# Ranking antibody variants against phosphoribosylglycinamide formyltransferase

The target is bacterial phosphoribosylglycinamide formyltransferase: MPHPVMFDDADPVLARVRTIALGLPEATEKIAHGRPTFRCGKMFAVYGGSRRGQTATVLPTALLLIPDPAERAALEQDTRFFVPAYLGAYGWLALELSADCDWAEVAELLDASFRQVAPARAITRLPE

The starting antibody Fv, numbered sequentially along each chain: VH: EVQLLESGGGLVQPGGSLRLSCAASGFTVSSYFMSWVRQAPGKGLEWVSSIRYSSGFTYYADSVKGRFTISRDNSKNTLYLQMNSLRAEDTAVYYCARQPRYFRRRKNSESVWGQGTTVTVSS VL: QAVLTQPASLSASPGASASLTCTLRSGLNVGGKFVYWYQQKPGSPPQYLLRYVSDSNKQQGSGVPSRFSGSKDASANAGILLISGLQSEDEADYYCMIFISFDQVFGGGTKLTVL

Co-folded model of the target and the binder:
């Protein structure tokens, strides 16, 4: 039995996430457990999720990602970020998005997460 | 060492065109979020246009949409602003800027601005 | 209505503190946004000072003295640049900036006079 689709493919926030994430070198999208996942071999982002310990409450516009190690402590104390269910155990953080949020920040968060998983050949195509 | 150098400013009549250039050294232009910001005489800063690294997607202030085009030439490490249908209110010093960003792998403190190039739109 | 409003001028004495405000218009919320601050001296391009979203998520520009700091006043819907221990070289124009989506929006600037 396939997982139920847990996102709206016409969601304009998702469309913006796709534009940014799929603009990264060799990035692909795969639907896993009913949610869009973004990968360069390994996952670097997931759209939609739940807070750790609150899996019954779906947050459909949450972006799950791997924080830059140098920024982790600051992000963990930033109340905009939360620990997601499941991936939180692997050090992922999450942020709820909206149309008018700071998408320049979101783009940099996706870049930082991508760098945690991407092969060197892909990273050399990004800014220093 | 990291430097931006604008050129191409000058005096032009209303309805005319100019192309501004911004030559970058010490870093790769296509690797950064780059902007044009202008300042009319005695006035504040006004964002004009940006080009995002990665995708190269472009953004424009409402006041210049359809008239101005930002671009870059990676082989010359140069940012451009093509300005068409110029108006008197476009008179300003135009700065090329590498914008400070949330994450910088090594050099987040290096917001770099050029010295500016002056555009005067006058009969 | 301007997106960001800054007072046109502010005066303070050497050694004192100056609190520069950057107020977002109705319909925007300062709480979720980075507020960026720039300094511009006469005849020079702007220079980046700092950005602030919260006390746990902020960044000082390289070489910017620690007497420059950011904060917010949520009840006033405003970003704040605090300059303590004012020095004569702090006399300058100060601009705030936010992103709305990918668009950059600057405030009108505050001329700080140190007398």
């Amino acid at each position: 039995m396939p997982h139920p689709v847990m996102f709206d493919d016409a969601d304009p926030v998702l469309a913006r996430v796709r534009t940014i994430a799929l603009g990264l070198p060799e990035a692909t999208e795969k639907i896993a457990h009913g949610r869009p996942t973004f990968r360069c071999g390994k996952m670097f982002a997931v759209y939609g999720g739940s807070r750790r310990g609150q899996t019954a409450t779906v947050l459909p516009t949450a972006l799950l990602l791997i924080p830059d190690p140098a920024e982790r402590a600051a992000l963990e104390q930033d109340t905009r970020f939360f620990v997601p269910a499941y991936l939180g155990a692997y050090g992922w953080l999450a942020l709820e998005l909206s149309a008018d949020c700071d998408w320049a920040e979101v783009a940099e968060l996706l870049d930082a997460s991508f760098r945690q998983v991407a092969p060197a050949r892909a990273i050399t195509r990004l800014p220093e | 060492e990291v430097q931006l150098l604008e050129s191409g400013g000058g005096l032009v009549q209303p309805g005319g065109s100019l192309r501004l250039s911004c030559a970058a050294s010490g870093f790769t232009v296509s690797s950064y979020f780059m902007s044009w910001v202008r300042q009319a005489p005695g006035k504040g800063l006004e964002w004009v246009s940006s080009i995002r690294y990665s995708s190269g997607f472009t953004y424009y202030a409402d006041s210049v949409k359809g008239r101005f085009t930002i671009s870059r030439d990676n082989s010359k490490n140069t940012l451009y602003l093509q300005m068409n249908s110029l108006r008197a209110e476009d008179t300003a010093v135009y700065y090329c800027a590498r914008q400070p960003r949330y994450f910088r792998r090594r050099k987040n403190s290096e917001s770099v601005w050029g010295q500016g190039t002056t555009v005067t739109v006058s009969s | 209505q301007a997106v960001l409003t800054q007072p046109a001028s502010l005066s303070a004495s050497p050694g004192a503190s100056a609190s520069l405000t950057c107020t977002l218009r109705s319909g925007l919320n300062v709480g979720g946004k980075f507020v960026y601050w720039y300094q511009q001296k006469p005849g020079s391009p702007p220079q980046y000072l700092l950005r602030y979203v919260s006390d746990s998520n902020k960044q000082q520009g390289s070489g910017v003295p620690s007497r420059f700091s950011g904060s917010k006043d949520a009840s006033a819907n405003a970003g704040i640049l605090l300059i303590s221990g004012l020095q004569s070289e702090d006399e300058a124009d100060y601009y705030c900036m936010i992103f709305i989506s990918f668009d950059q929006v600057f405030g009108g600037g505050t001329k700080l006079t140190v007398l």

All structures and binding outcomes here are computed predictions, not measurements.

## Trial 1: heavy-chain Trp53, light-chain Gly36 and Asp56

Checked in silico, tryptophan in place of heavy-chain Tyr53, glycine in place of light-chain Tyr36 and aspartate in place of light-chain Ser56 look like a large downgrade. Tyr53 rests against target Pro127, Tyr36 grazes target Asp102, and Ser56 hydrogen-bonds to the backbone of target Asp78. The variant cannot be placed reliably, and no single mutation can be blamed. The starting sequence remains the working design.

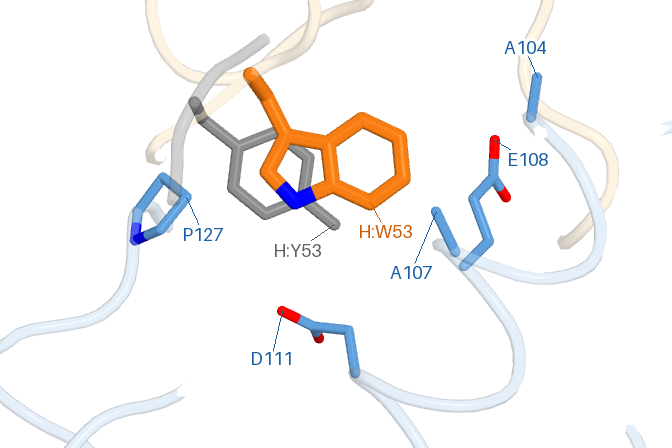
Tryptophan (orange) in place of heavy-chain Tyr53 (gray), with target residues including Glu108, Asp111 and Pro127 in blue. The close-ups each come from a single predicted structure, whose polar contacts are dashed; some don't hold up in repeat predictions, and the text doesn't count them.

## Trial 2: heavy-chain Gly101

Once glycine is in place of heavy-chain Arg101, predicted affinity is far lower. The arginine forms a salt bridge with target Glu108, and losing that charge pair probably explains why the fit becomes uncertain. Arg101 stays.

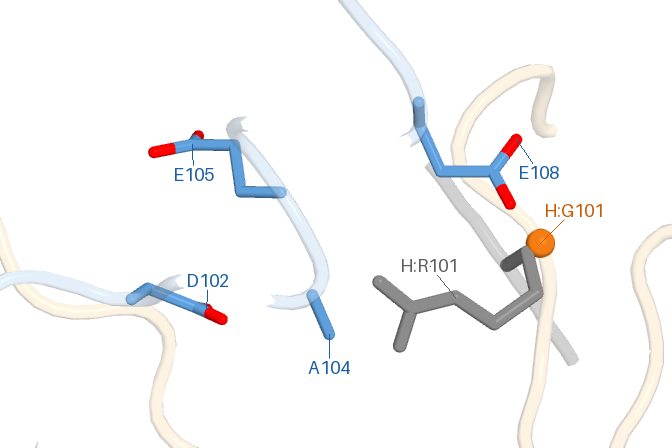
Glycine in place of heavy-chain Arg101, with target Glu105 and Glu108.

## Trial 3: heavy-chain Arg54 and Ser102, light-chain Thr56

The variant with arginine in place of heavy-chain Ser54, serine in place of heavy-chain Tyr102 and threonine in place of light-chain Ser56 is predicted to bind far worse. Tyr102 lies across Glu105, Glu108 and Leu109 on a target helix, more surface than serine could cover. That makes it a suspect, though the mutations are not separated and no dependable structure emerges. All are dropped.

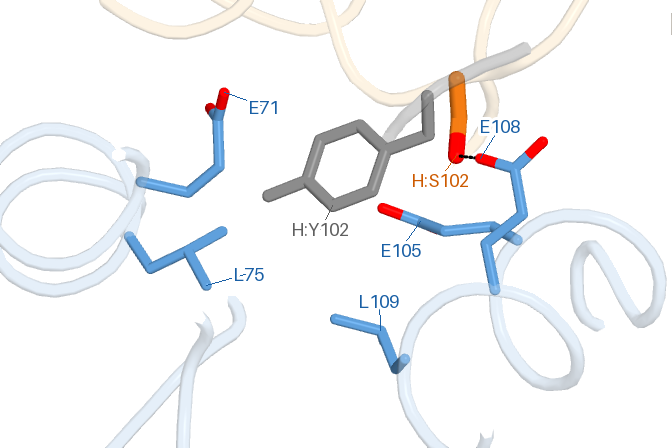
Serine in place of heavy-chain Tyr102, with target Glu105, Glu108 and Leu109.

## Trial 4: light-chain Thr57

Threonine in place of light-chain Asn57 looks like a large downgrade in silico. Asparagine hydrogen-bonds to target Asp78. The shorter, branched threonine may not reach, although its placement is unresolved. Asn57 is kept.

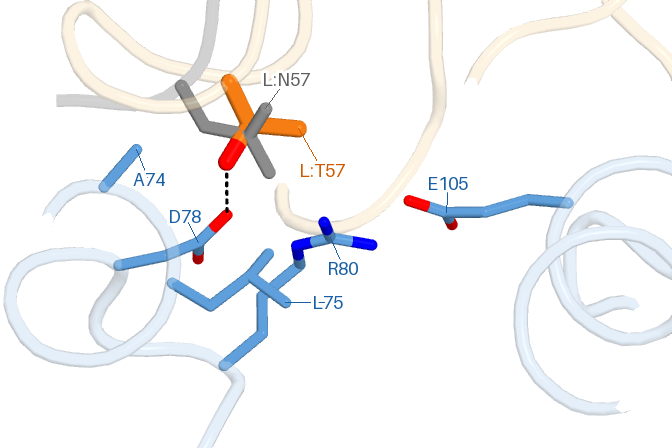
Threonine in place of light-chain Asn57, with target Asp78 and Arg80.

## Trial 5: light-chain Asp53

With aspartate in place of light-chain Val53, affinity is expected to be lower. Valine sits against target Arg80. An acid might pair with arginine, but no clear arrangement appears, suggesting that this spot prefers nonpolar contact. The working design keeps valine.

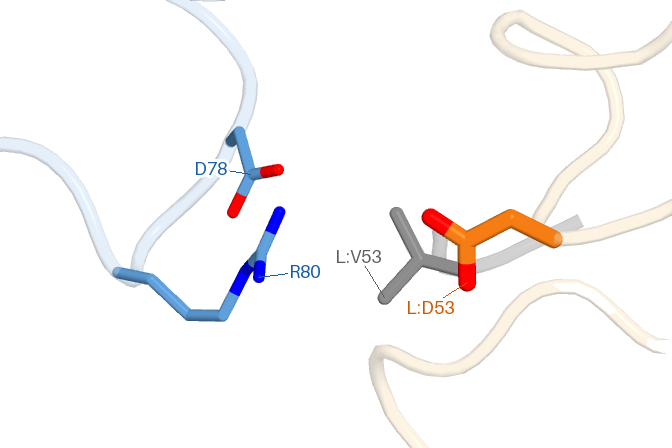
Aspartate in place of light-chain Val53, with target Asp78 and Arg80.

## Trial 6: heavy-chain Lys32 and Val105, light-chain Val102

The variant with lysine in place of heavy-chain Tyr32 and valine in place of both heavy-chain Arg105 and light-chain Phe102 binds worse in the model. Tyr32 has no steady contact, and Arg105 lies near the like-charged target Arg115. Phe102 nestles against target Ile20, Trp103 and Ala104, so shrinking it may cost hydrophobic contact, though the variant's geometry is uncertain. None is retained.

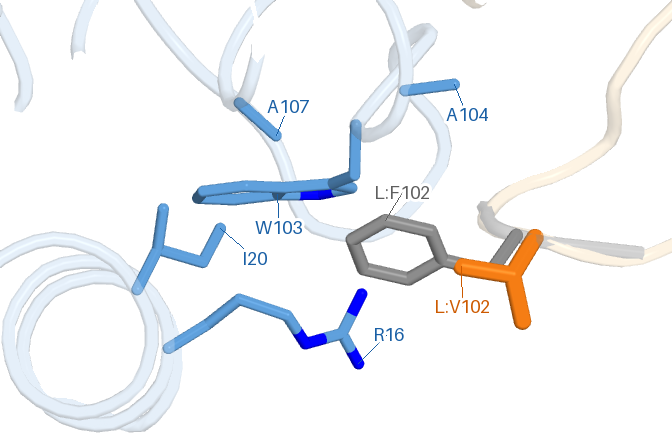
Valine in place of light-chain Phe102, overlaid on the earlier design's pose, with target Ile20, Trp103 and Ala104.

## Trial 7: heavy-chain Trp102 and Asn103, light-chain Tyr54

Checked computationally, tryptophan in place of heavy-chain Tyr102, asparagine in place of heavy-chain Phe103 and tyrosine in place of light-chain Ser54 look like a major downgrade. Phe103 spans target Asp68, Glu71, Glu108, Leu109 and Ala112. Small, polar asparagine plausibly suits the last two poorly, but the new contacts are unknown and either larger ring could also interfere. The set is discarded.

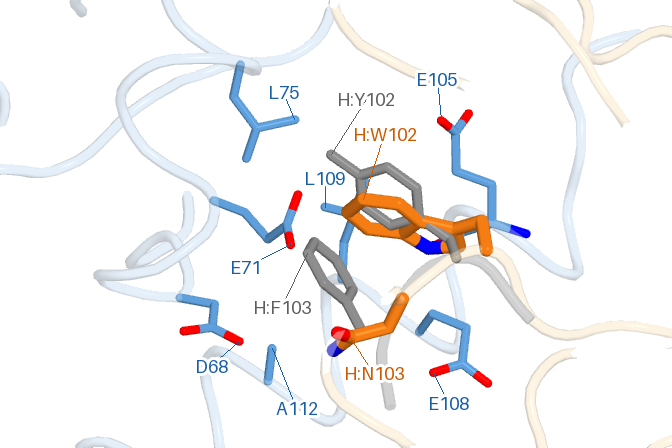
Tryptophan and asparagine in place of heavy-chain Tyr102 and Phe103, with target Glu108, Leu109 and Ala112.

## Trial 8: light-chain Asp34

Once aspartate is in place of light-chain Phe34, computed affinity falls sharply. The ring leans on target Glu105, whereas the variant finds no settled position. Lost packing and repulsion between acids are likely causes. Phe34 stays.

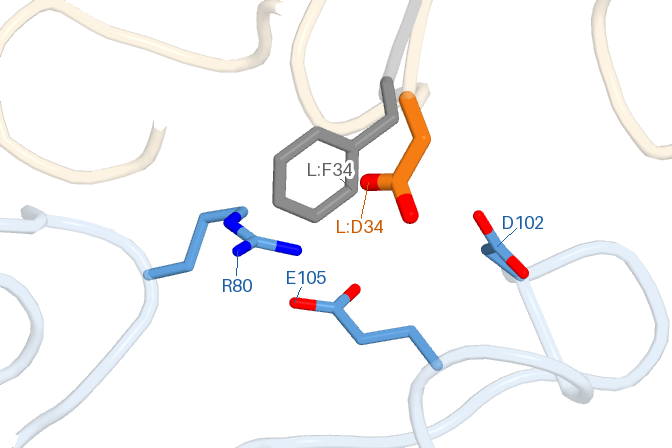
Aspartate in place of light-chain Phe34, overlaid on the earlier design's pose, with target Arg80, Asp102 and Glu105.

## Trial 9: heavy-chain Lys106

The variant with lysine in place of heavy-chain Arg106 is expected to bind worse. Arginine only brushes target Glu128, and lysine keeps the charge but cannot be located reliably, so the contacts do not explain the loss. Arg106 remains.

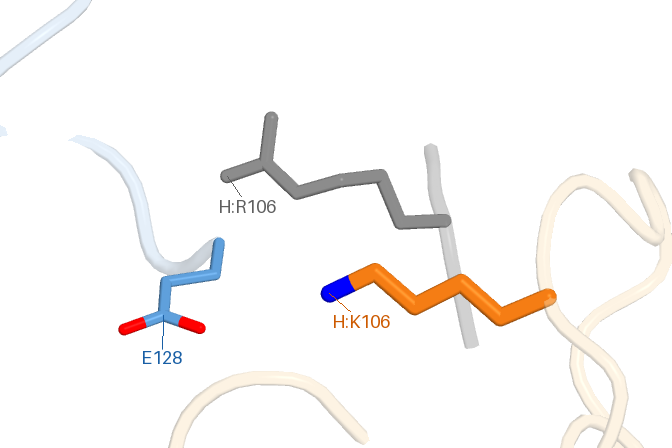
Lysine in place of heavy-chain Arg106, with target Glu128.

## Trial 10: light-chain Gly101

In silico, glycine in place of light-chain Ser101 looks like a large upgrade. Serine's hydrogen bond to target Arg16 gives way to backbone-to-backbone hydrogen bonds with target Cys101 and Trp103. Flexible and lacking a side chain, glycine probably lets the loop approach closely enough to pair. It joins the working design.

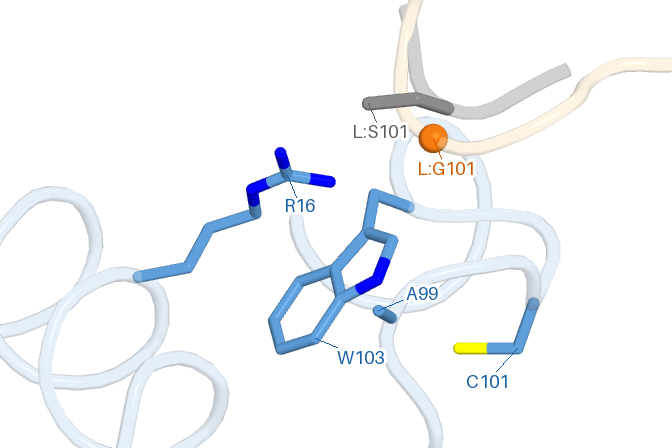
Glycine in place of light-chain Ser101, with target Arg16, Cys101 and Trp103.

## Trial 11: heavy-chain Tyr103 and Leu104, light-chain Glu34

With tyrosine in place of heavy-chain Phe103, leucine in place of heavy-chain Arg104 and glutamate in place of light-chain Phe34, predicted affinity is much lower. In the working design, Arg104 forms a salt bridge with target Glu71. The mutations remove that charge, add a hydroxyl to the ring touching target Leu109 and put an acid near target Glu105. Any could contribute, and the complex is unresolved. None carries forward.

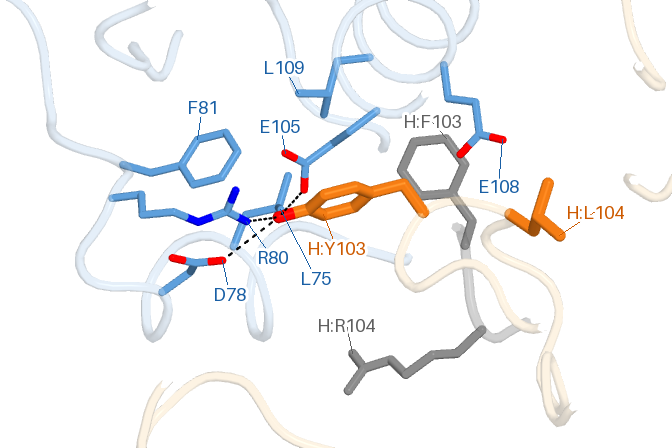
Tyrosine and leucine in place of heavy-chain Phe103 and Arg104, with target Glu105, Glu108 and Leu109.

## Trial 12: heavy-chain Tyr101, Glu102 and Trp104

The variant with tyrosine, glutamate and tryptophan in place of heavy-chain Arg101, Tyr102 and Arg104, respectively, is modelled to bind far worse. The arginines pair with target Glu108 and Glu71, while Tyr102 hydrogen-bonds to target Asp102. No trustworthy pose results, perhaps because a less positive loop suits this acidic surface poorly. The working design is unchanged.

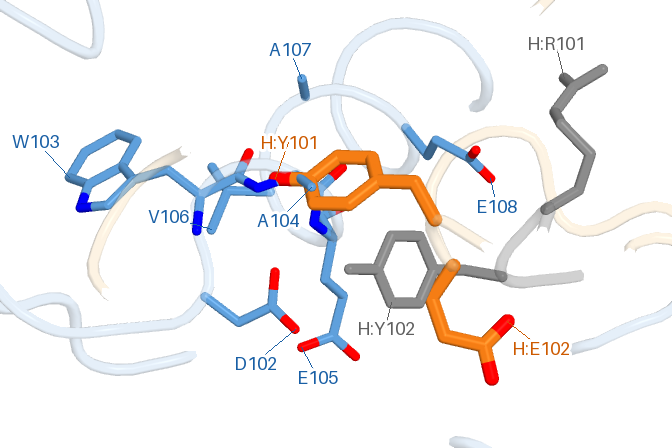
Tyrosine and glutamate in place of heavy-chain Arg101 and Tyr102, overlaid on the earlier design's pose, with target Asp102, Glu105 and Glu108.

## Trial 13: heavy-chain Tyr54

Tyrosine in place of heavy-chain Ser54 looks like an upgrade when checked computationally. Serine merely skims target Leu126 and Pro127. Tyrosine reaches target Gly23, Leu24, Pro25, Arg125 and Leu126, and hydrogen-bonds to that arginine. Heavy-chain Tyr53 and Tyr102 also gain hydrogen bonds to target Glu108 and Glu105, respectively. The ring seems to fill unused space, and it is adopted.

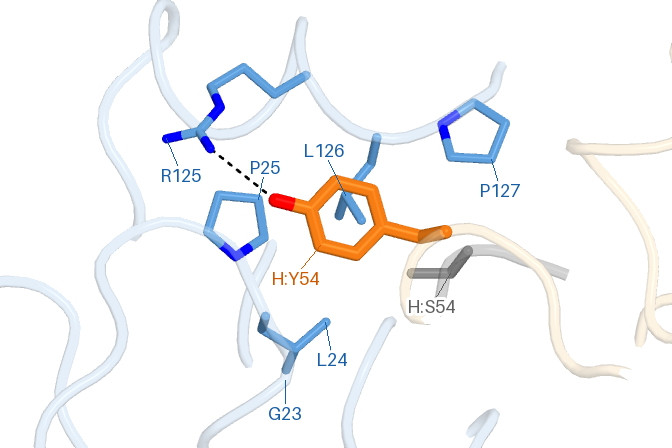
Tyrosine in place of heavy-chain Ser54, with target Pro25, Arg125 and Leu126.

## Trial 14: light-chain Tyr34

Once tyrosine is in place of light-chain Phe34, expected affinity is lower. Both rings contact target Glu105, but heavy-chain Tyr53 loses its hydrogen bond to target Glu108, heavy-chain Phe103 leaves target Ala112, and light-chain Ser56 loses its bond to the backbone of target Ala74. Accommodating the hydroxyl may shift the wider interface. Phenylalanine is retained.

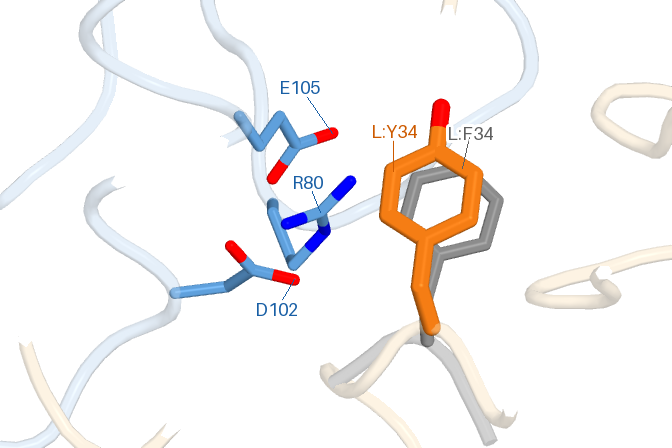
Tyrosine in place of light-chain Phe34, with target Arg80, Asp102 and Glu105.

## Trial 15: heavy-chain Lys105, light-chain Leu53 and Met99

The variant with lysine in place of heavy-chain Arg105, leucine in place of light-chain Val53 and methionine in place of light-chain Phe99 is predicted to bind better. Lysine trades a glancing contact with target Glu128 for packing against target Ala70, and leucine maintains the contact with target Arg80. Methionine keeps target Asp102 but gives up target Ala104, which heavy-chain Phe33 now touches.

Elsewhere, heavy-chain Arg52 reaches target Ile20, while heavy-chain Tyr53 and Tyr54 lose some contacts. This trial alone cannot divide the credit, and all three mutations enter the working design.

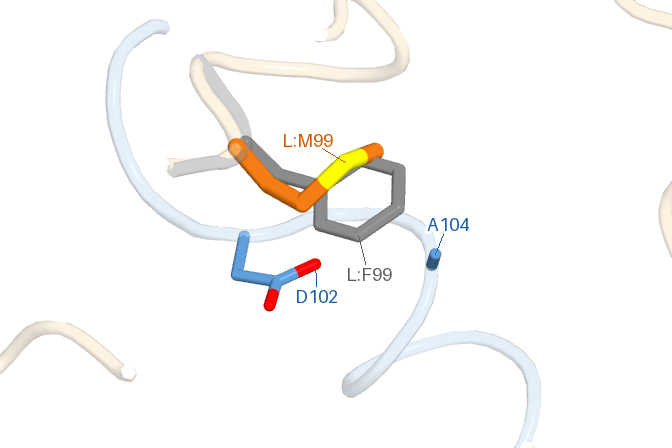
Methionine in place of light-chain Phe99, with target Asp102 and Ala104.

## Trial 16: light-chain Phe99

Checked in silico, phenylalanine back in place of light-chain Met99 looks like a downgrade. The ring regains target Ala104, but heavy-chain Phe33 loses it, and heavy-chain Tyr102 loses its backbone hydrogen bond to target Glu108. This isolated reversal supports methionine in this setting, perhaps because its flexible side chain lets the heavy chain settle more snugly. Met99 stays.

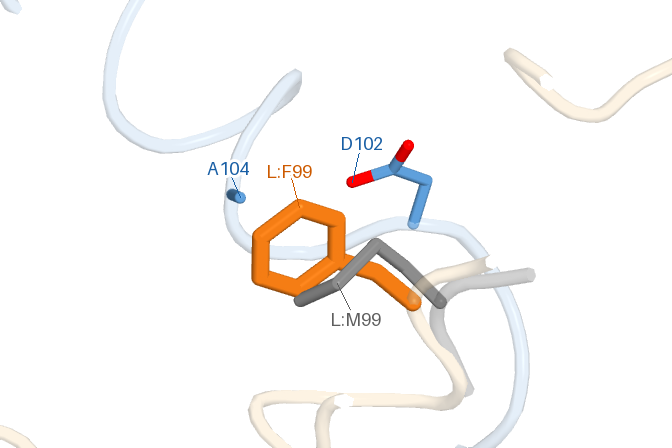
Phenylalanine in place of light-chain Met99, with target Asp102 and Ala104.

## The combined mutations

The best design, from trial 15, is predicted to bind far better than the start. It carries heavy-chain Tyr54 and Lys105 with light-chain Leu53, Met99 and Gly101, and its interface is modelled with confidence.

Its sequence: VH: EVQLLESGGGLVQPGGSLRLSCAASGFTVSSYFMSWVRQAPGKGLEWVSSIRYYSGFTYYADSVKGRFTISRDNSKNTLYLQMNSLRAEDTAVYYCARQPRYFRKRKNSESVWGQGTTVTVSS VL: QAVLTQPASLSASPGASASLTCTLRSGLNVGGKFVYWYQQKPGSPPQYLLRYLSDSNKQQGSGVPSRFSGSKDASANAGILLISGLQSEDEADYYCMIMIGFDQVFGGGTKLTVL

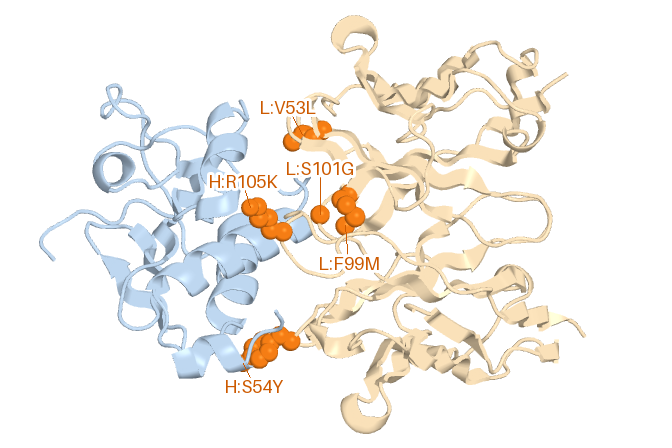
The whole final complex, with the target pale blue, the binder pale orange and side chains that differ from the start as orange spheres.

## What this target wants

The predictions favor aromatic and positive side chains against the target's acidic helical surface: heavy-chain Tyr102 and Phe103 over target Glu105 to Ala112, and heavy-chain Arg101 beside target Glu108. They also favor tyrosine at heavy-chain 54, reaching target Pro25, Arg125 and Leu126.

On the light chain, they favor glycine at 101 for backbone pairing, flexible methionine at 99, phenylalanine at 34, asparagine at 57 and a nonpolar residue at 53. Light-chain Phe102 covers target Ile20 and Trp103, though it is never tested alone.

They disfavor acids at light-chain 34 and 53, and combinations that strip rings or positive charge from the central heavy-chain loop. Even conservative swaps, such as tyrosine at light-chain 34 or lysine at heavy-chain 106, lower predicted affinity.